# A nanobody against a MoaD/ThiS family protein

A methionine, large, flexible and hydrophobic, sits just ahead of the Thr-Gly-Gly tail of the target, a MoaD/ThiS family protein from Paraperlucidibaca. The structures and binding changes described here all come from computation, and none has been measured.

Target sequence: MIIELCLFARYREAVGIERERIEVDVTSIADLRDTLLGRGDNWAVLADPKLCCARNQTLCSLESAIADGDEIAFFPQMTGG

Starting nanobody: EVQLVESGGGLVQAGGSLRLSCAASGSTIEDDDLRWYRQAPGKQRELVASILYPDTKLYVDSVKGRFTISRDNAENTLYLQMNSLKPEDTAVYYCWDYDYGNDDREYWGQGTQVTVSS

Residues are numbered sequentially along each chain, without an antibody numbering scheme. At the start, the nanobody's CDR3 rests on that methionine, Met78, and on neighbouring Thr79. CDR2 and nearby framework residues meet the target's Phe8, Phe75 and the loop from Asn56 to Leu59. Each design is compared with the parent sequence, the best one so far. Mutations are always in the nanobody.

## Leucine in place of Tyr59

What does leucine do in place of Tyr59, a CDR2 residue whose backbone hydrogen-bonds to that of the target's Gln57 and Leu59?

The design is predicted to bind worse, and it has no reliable modelled pose. Leucine has the same backbone groups, so the tyrosine ring may matter indirectly, by supporting this stretch of the nanobody.

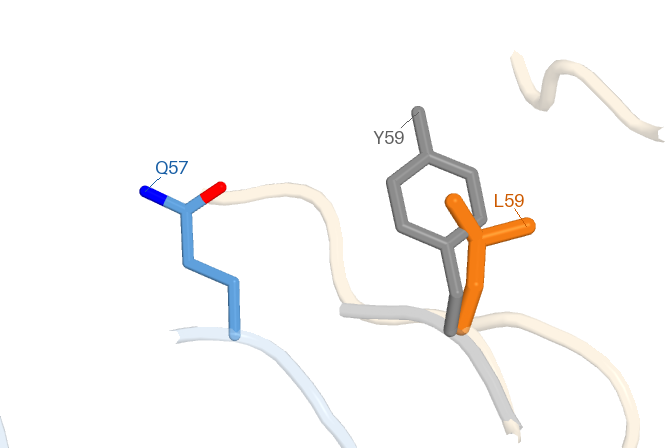
Leucine in place of Tyr59 near the target's Gln57, with the old side chain gray, the new one orange and the target blue. Only one of the repeated predictions is pictured each time, with dashes for its possible hydrogen bonds; the text counts only contacts that most of the models share.

## Asparagine in place of Thr28, threonine in place of Lys57

Thr28 in CDR1 has no lasting target contact, and Lys57 in CDR2 only grazes the target's Gln57. What happens with asparagine at 28 and threonine at 57?

Predicted binding is better, and this becomes the parent sequence. The contacts look the same and do not explain the gain. Threonine favors extended backbones and might steady CDR2, but neither mutation can be credited alone.

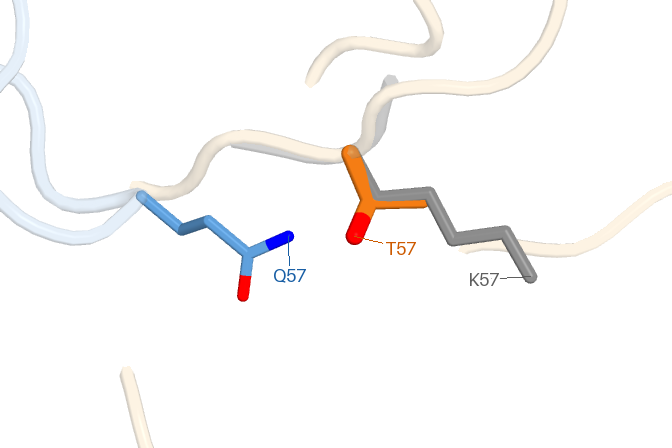
Threonine in place of Lys57, beside the target's Gln57.

## Isoleucine in place of Tyr59

How does isoleucine fare in place of Tyr59, at the backbone pairing with the target's Gln57 and Leu59?

It is predicted to bind far worse, with no dependable pose. Like leucine, it is hydrophobic but lacks the ring that may support this segment.

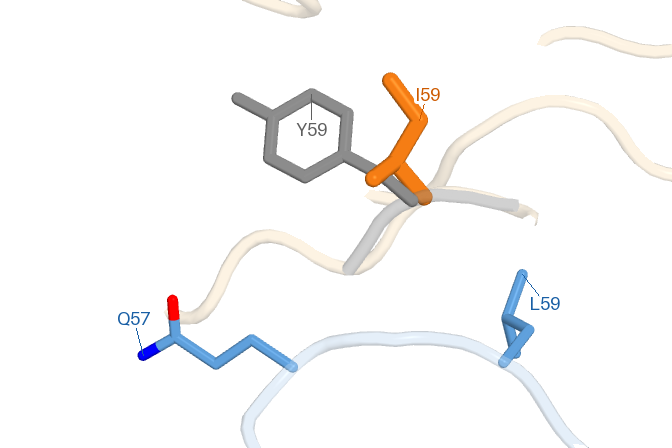
Isoleucine in place of Tyr59, with the target's Gln57 and Leu59.

## Serine in place of Asp33 and Leu52

Asp33 in CDR1 brushes the target's Met78, while Leu52 in CDR2 lies against Phe8 and Phe75. What if both become serine?

This design is predicted to bind far worse, and its placement is uncertain. A small, polar serine at 52 would probably leave the phenylalanines uncovered, though the mutation at 33 may also contribute.

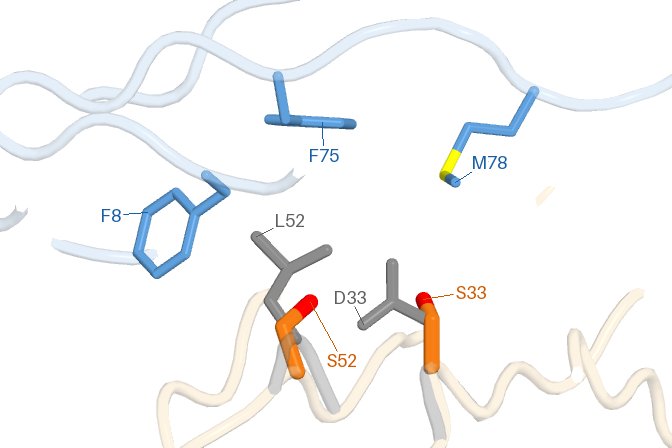
Serines in place of Leu52 and Asp33, laid onto the parent's pose by the target's Phe8, Phe75 and Met78.

## Phenylalanine in place of Tyr98

Tyr98 in CDR3 rests on the target's Met78. What comes of phenylalanine, the same ring without the hydroxyl?

The result is predicted to bind far better and is carried forward. Phe98 still meets Met78, and the nanobody's Arg35 gains a hydrogen bond to the backbone of the target's Pro76. Aromatic rings pair well with methionine, and losing a hydroxyl that is costly to bury may let the tail settle closer.

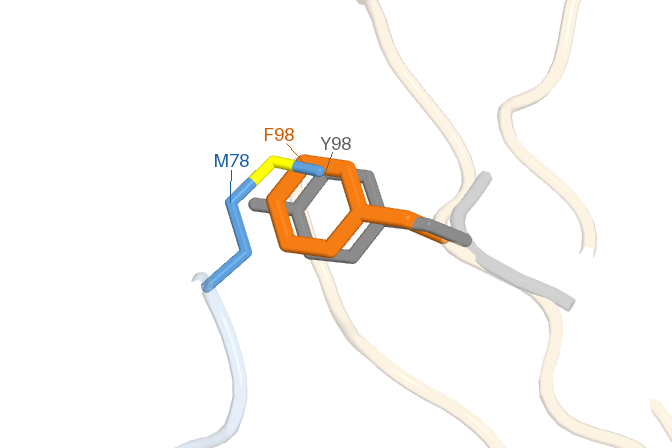
Phenylalanine in place of Tyr98, against the target's Met78.

## Serine in place of Glu106

Glu106 in CDR3 lies along the target's Thr79 and hydrogen-bonds to the Gly80 backbone. What is the effect of serine here?

Binding is predicted to be far worse. Ser106 only skims Gly80 and Gly81. The nanobody's Trp108 picks up a bond to the Gly80 backbone, but its Trp96 loses Thr79. Serine seems too short to hold the tail as glutamate does.

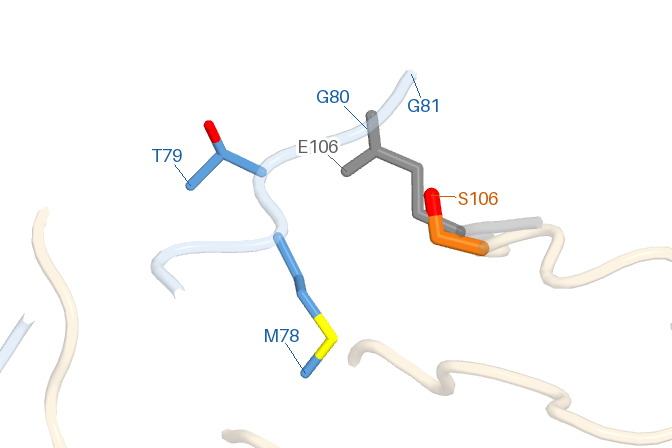
Serine in place of Glu106, with the target's Met78, Thr79, Gly80 and Gly81.

## Lysine in place of Arg35

Arg35 in CDR1 now hydrogen-bonds to the backbone of the target's Pro76 and Gln77. How does lysine, also positive, compare?

The lysine design is predicted to bind far worse, and Lys35 keeps no stable contact. What counts is probably arginine's reach and its broad guanidinium group, which can bridge neighbouring carbonyls.

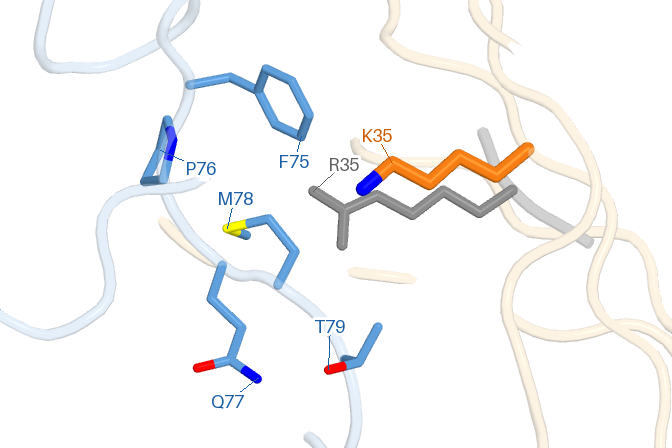
Lysine in place of Arg35, beside the target's stretch from Phe75 to Thr79.

## Isoleucine in place of Leu52

What happens when isoleucine, an isomer of leucine, stands in place of Leu52 against the target's Phe8 and Phe75?

It is predicted to bind far worse, and no convincing pose emerges. Size and hydrophobicity are preserved, which points to shape: branching next to the backbone may fit these rings or the CDR2 loop poorly.

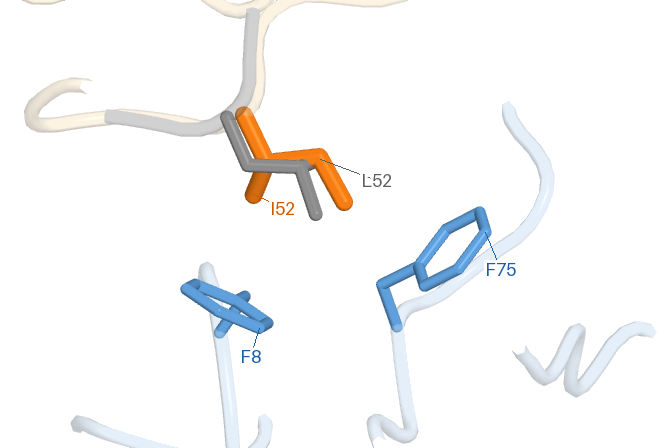
Isoleucine in place of Leu52, with the target's Phe8 and Phe75.

## Valine in place of Leu58

Leu58 in CDR2 touches the target's Ala54, Gln57 and Phe75. What does the smaller valine do?

Valine is predicted to bind better, making this the new parent sequence. Val58 sits against the target's Ala54 and Leu59, and the adjacent nanobody residue Thr57 now hydrogen-bonds to Gln57. A compact, strand-favoring side chain plausibly lets the chains draw closer.

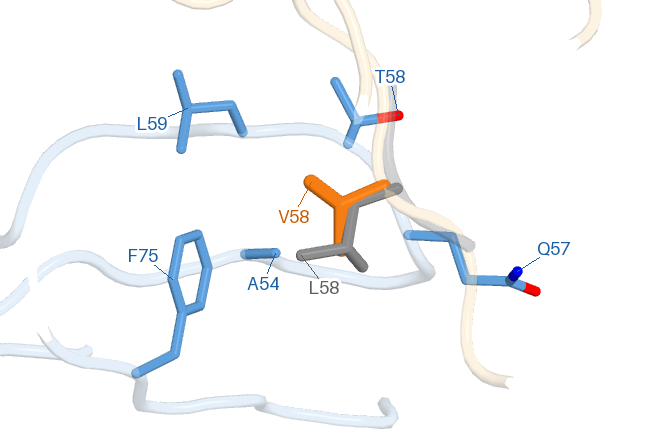
Valine in place of Leu58, among the target's Ala54, Gln57, Thr58, Leu59 and Phe75.

## Tyrosine in place of Asp33, glutamine in place of Tyr53

Asp33 lightly touches the target's Ala9 and Met78, and Tyr53 in CDR2 bonds through its backbone to Arg12. What follows from tyrosine at 33 and glutamine at 53?

Together they are predicted to bind far worse. Tyr33 contacts Ala9 and Met78 and bonds to the Ala9 backbone, but Gln53 lacks the Arg12 bond. The nanobody's Tyr100 leaves Met78 for hydrogen bonds to Arg10 and Glu13, and its Tyr37 loses Thr79. The new contacts apparently do not repay the lost ones, and either mutation could be responsible.

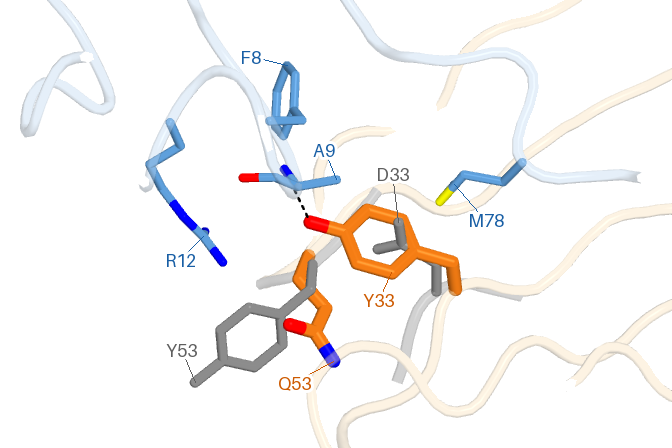
Tyrosine in place of Asp33 and glutamine in place of Tyr53, with the target's Phe8, Ala9, Arg12 and Met78.

## Methionine in place of Tyr59, serine in place of Glu106

Tyr59 pairs with the target's backbone at Gln57 and Leu59, and Glu106 holds Thr79 and Gly80. What about methionine at 59 with serine at 106?

The pair is predicted to bind worse. Met59 keeps the backbone pairing, but Ser106 merely brushes Met78. The nanobody's Thr57 loses its bonds to Gln57, and Tyr100 slips off Met78. Serine was already unfavorable alone in an earlier parent, so methionine's share is unclear.

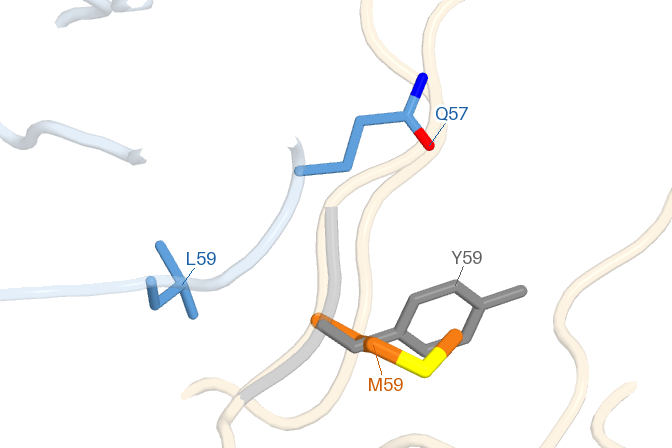
Methionine in place of Tyr59, with the target's Gln57 and Leu59.

## Asparagine in place of Tyr59

How does polar asparagine do in place of Tyr59, opposite the backbone of the target's Gln57 and Leu59?

Worse binding is predicted. The pairing survives and the nanobody's Val60 gains contact with Leu59, but its Lys64 loses a bond to the target's Asn56 backbone. This again suggests that the ring helps position its neighbours.

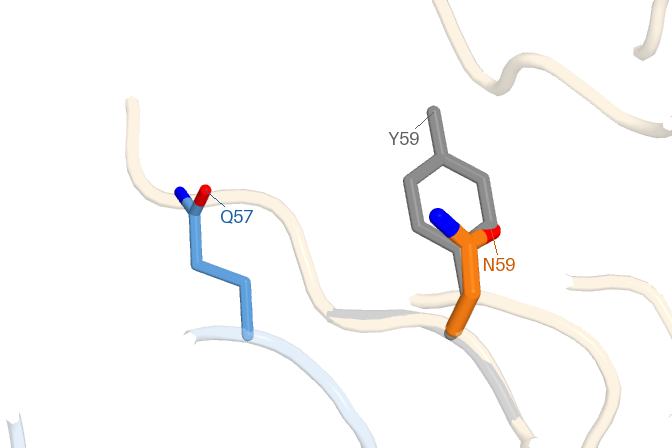
Asparagine in place of Tyr59, near the target's Gln57.

## Lysine in place of Thr57, leucine in place of Val58

Thr57 hydrogen-bonds to the target's Gln57, and Val58 meets Ala54 and Leu59. What if they revert to lysine and leucine?

The reverted design is predicted to bind far worse. Leu58 touches more of the target, adding Gln57 and Phe75, yet Lys57 makes no hydrogen bonds to Gln57 and the nanobody's Tyr37 loses Thr79. The shorter pair likely allows a closer fit.

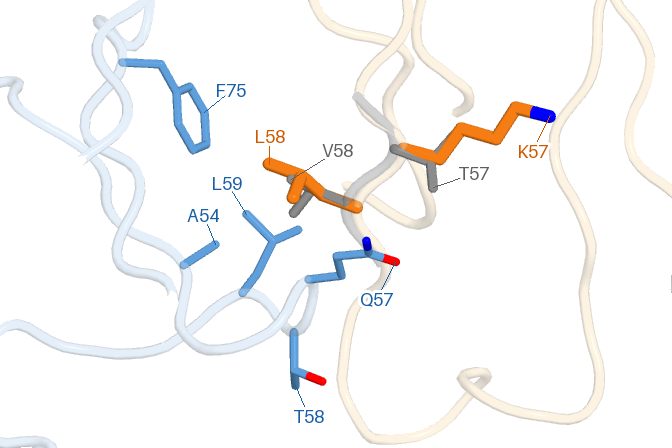
Leucine in place of Val58 and lysine in place of Thr57, with the target's Ala54, Gln57, Thr58, Leu59 and Phe75.

## Arginine in place of Tyr53, tyrosine in place of Glu106

Tyr53 bonds to the target's Arg12, and Glu106 engages Thr79 and Gly80. What do arginine at 53 and tyrosine at 106 bring?

They are predicted to bind far worse. Arg53 puts a positive charge near Arg12, while Tyr106 covers Met78 and Thr79 without the Gly80 bond. Repulsion and the missing bond may both contribute.

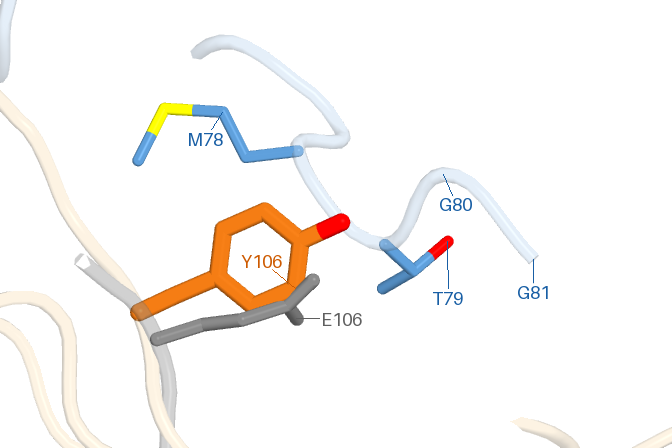
Tyrosine in place of Glu106, alongside the target's Met78 through Gly81.

## Arginine in place of Leu52, methionine in place of Glu106

Leu52 covers the target's Phe8 and Phe75, and Glu106 meets Thr79 and Gly80. How do arginine at 52 and methionine at 106 fare?

This combination is predicted to bind far worse and has no trustworthy pose. Arginine probably fits the hydrophobic patch badly, and methionine lacks glutamate's hydrogen-bonding oxygens, but their effects cannot be separated.

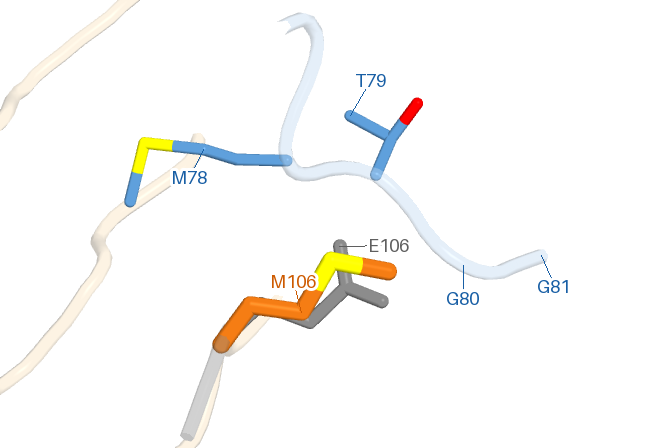
Methionine in place of Glu106, laid onto the parent's pose beside the target's Met78 through Gly81.

## Asparagine in place of Asp33

Asp33 has only glancing contact with the target's Ala9 and Met78. What does its neutral counterpart, asparagine, change?

The design is predicted to bind far worse, with no settled pose. Such light contacts do not explain this. The charge may help organize the nanobody itself, perhaps through nearby Arg35.

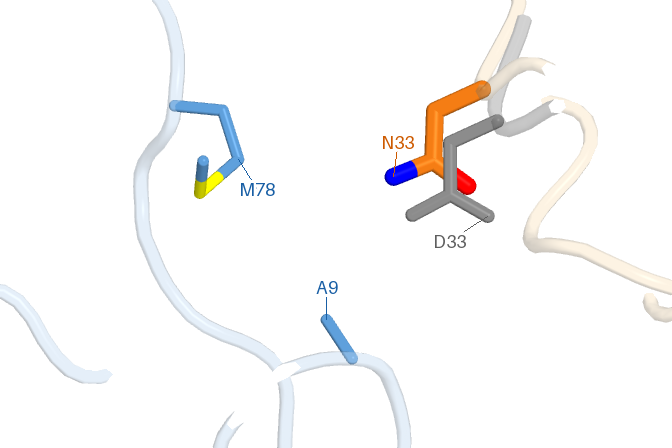
Asparagine in place of Asp33, near the target's Ala9 and Met78.

## Aspartate in place of Tyr100

Tyr100 in CDR3 leans on the target's Met78. What happens with aspartate there?

Predicted binding is about the same, and the parent sequence stays. Asp100 gives up Met78 and sits near the like-charged Glu13, while the nanobody's Asp33 moves against Met78. That may compensate, or position 100 may simply contribute little.

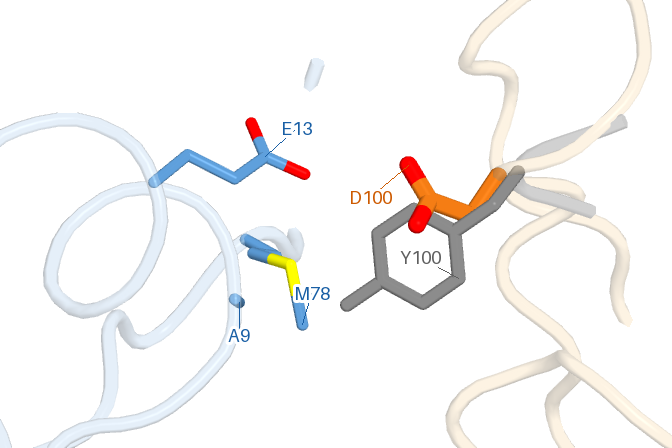
Aspartate in place of Tyr100, with the target's Ala9, Glu13 and Met78.

## The best design and what the target wants

The best design carries Asn28, Thr57, Val58 and Phe98. It is predicted to bind far better than the starting nanobody, with a confidently modelled interface.

Final nanobody: EVQLVESGGGLVQAGGSLRLSCAASGSNIEDDDLRWYRQAPGKQRELVASILYPDTTVYVDSVKGRFTISRDNAENTLYLQMNSLKPEDTAVYYCWDFDYGNDDREYWGQGTQVTVSS

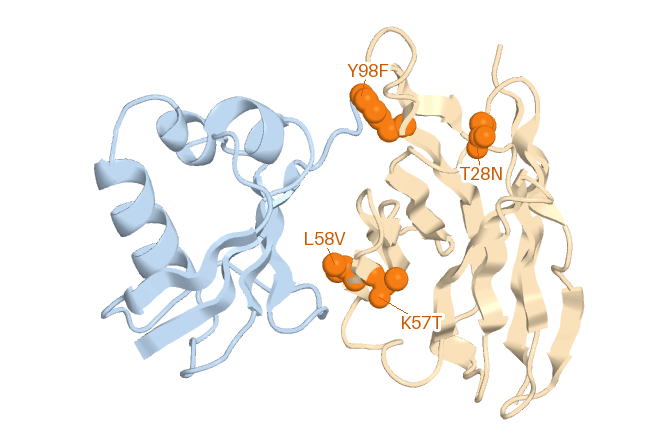
The final complex, with the target pale blue, the nanobody pale orange and side chains that differ from the start as orange spheres.

Along the target's tail, the predictions favor a hydrophobic seat for Met78, with the nanobody's Phe98 beside Trp96, while position 100 tolerates aspartate. They also favor long polar side chains that reach the tail's backbone: Arg35 for Pro76 and Gln77, and Glu106 for Gly80.

In CDR2, they favor Leu52 against the target's Phe8 and Phe75. Compact Thr57 and Val58, followed by Tyr59, suit the target's loop around Gln57, which the framework's Lys64 also holds.

The predictions argue against shortening the side chain at 106 to serine, replacing Tyr59 and, less certainly, placing a positive charge near the target's Arg12. Even conservative mutations fare poorly at Asp33, Arg35 and Leu52, so similar chemistry is no safeguard at those positions.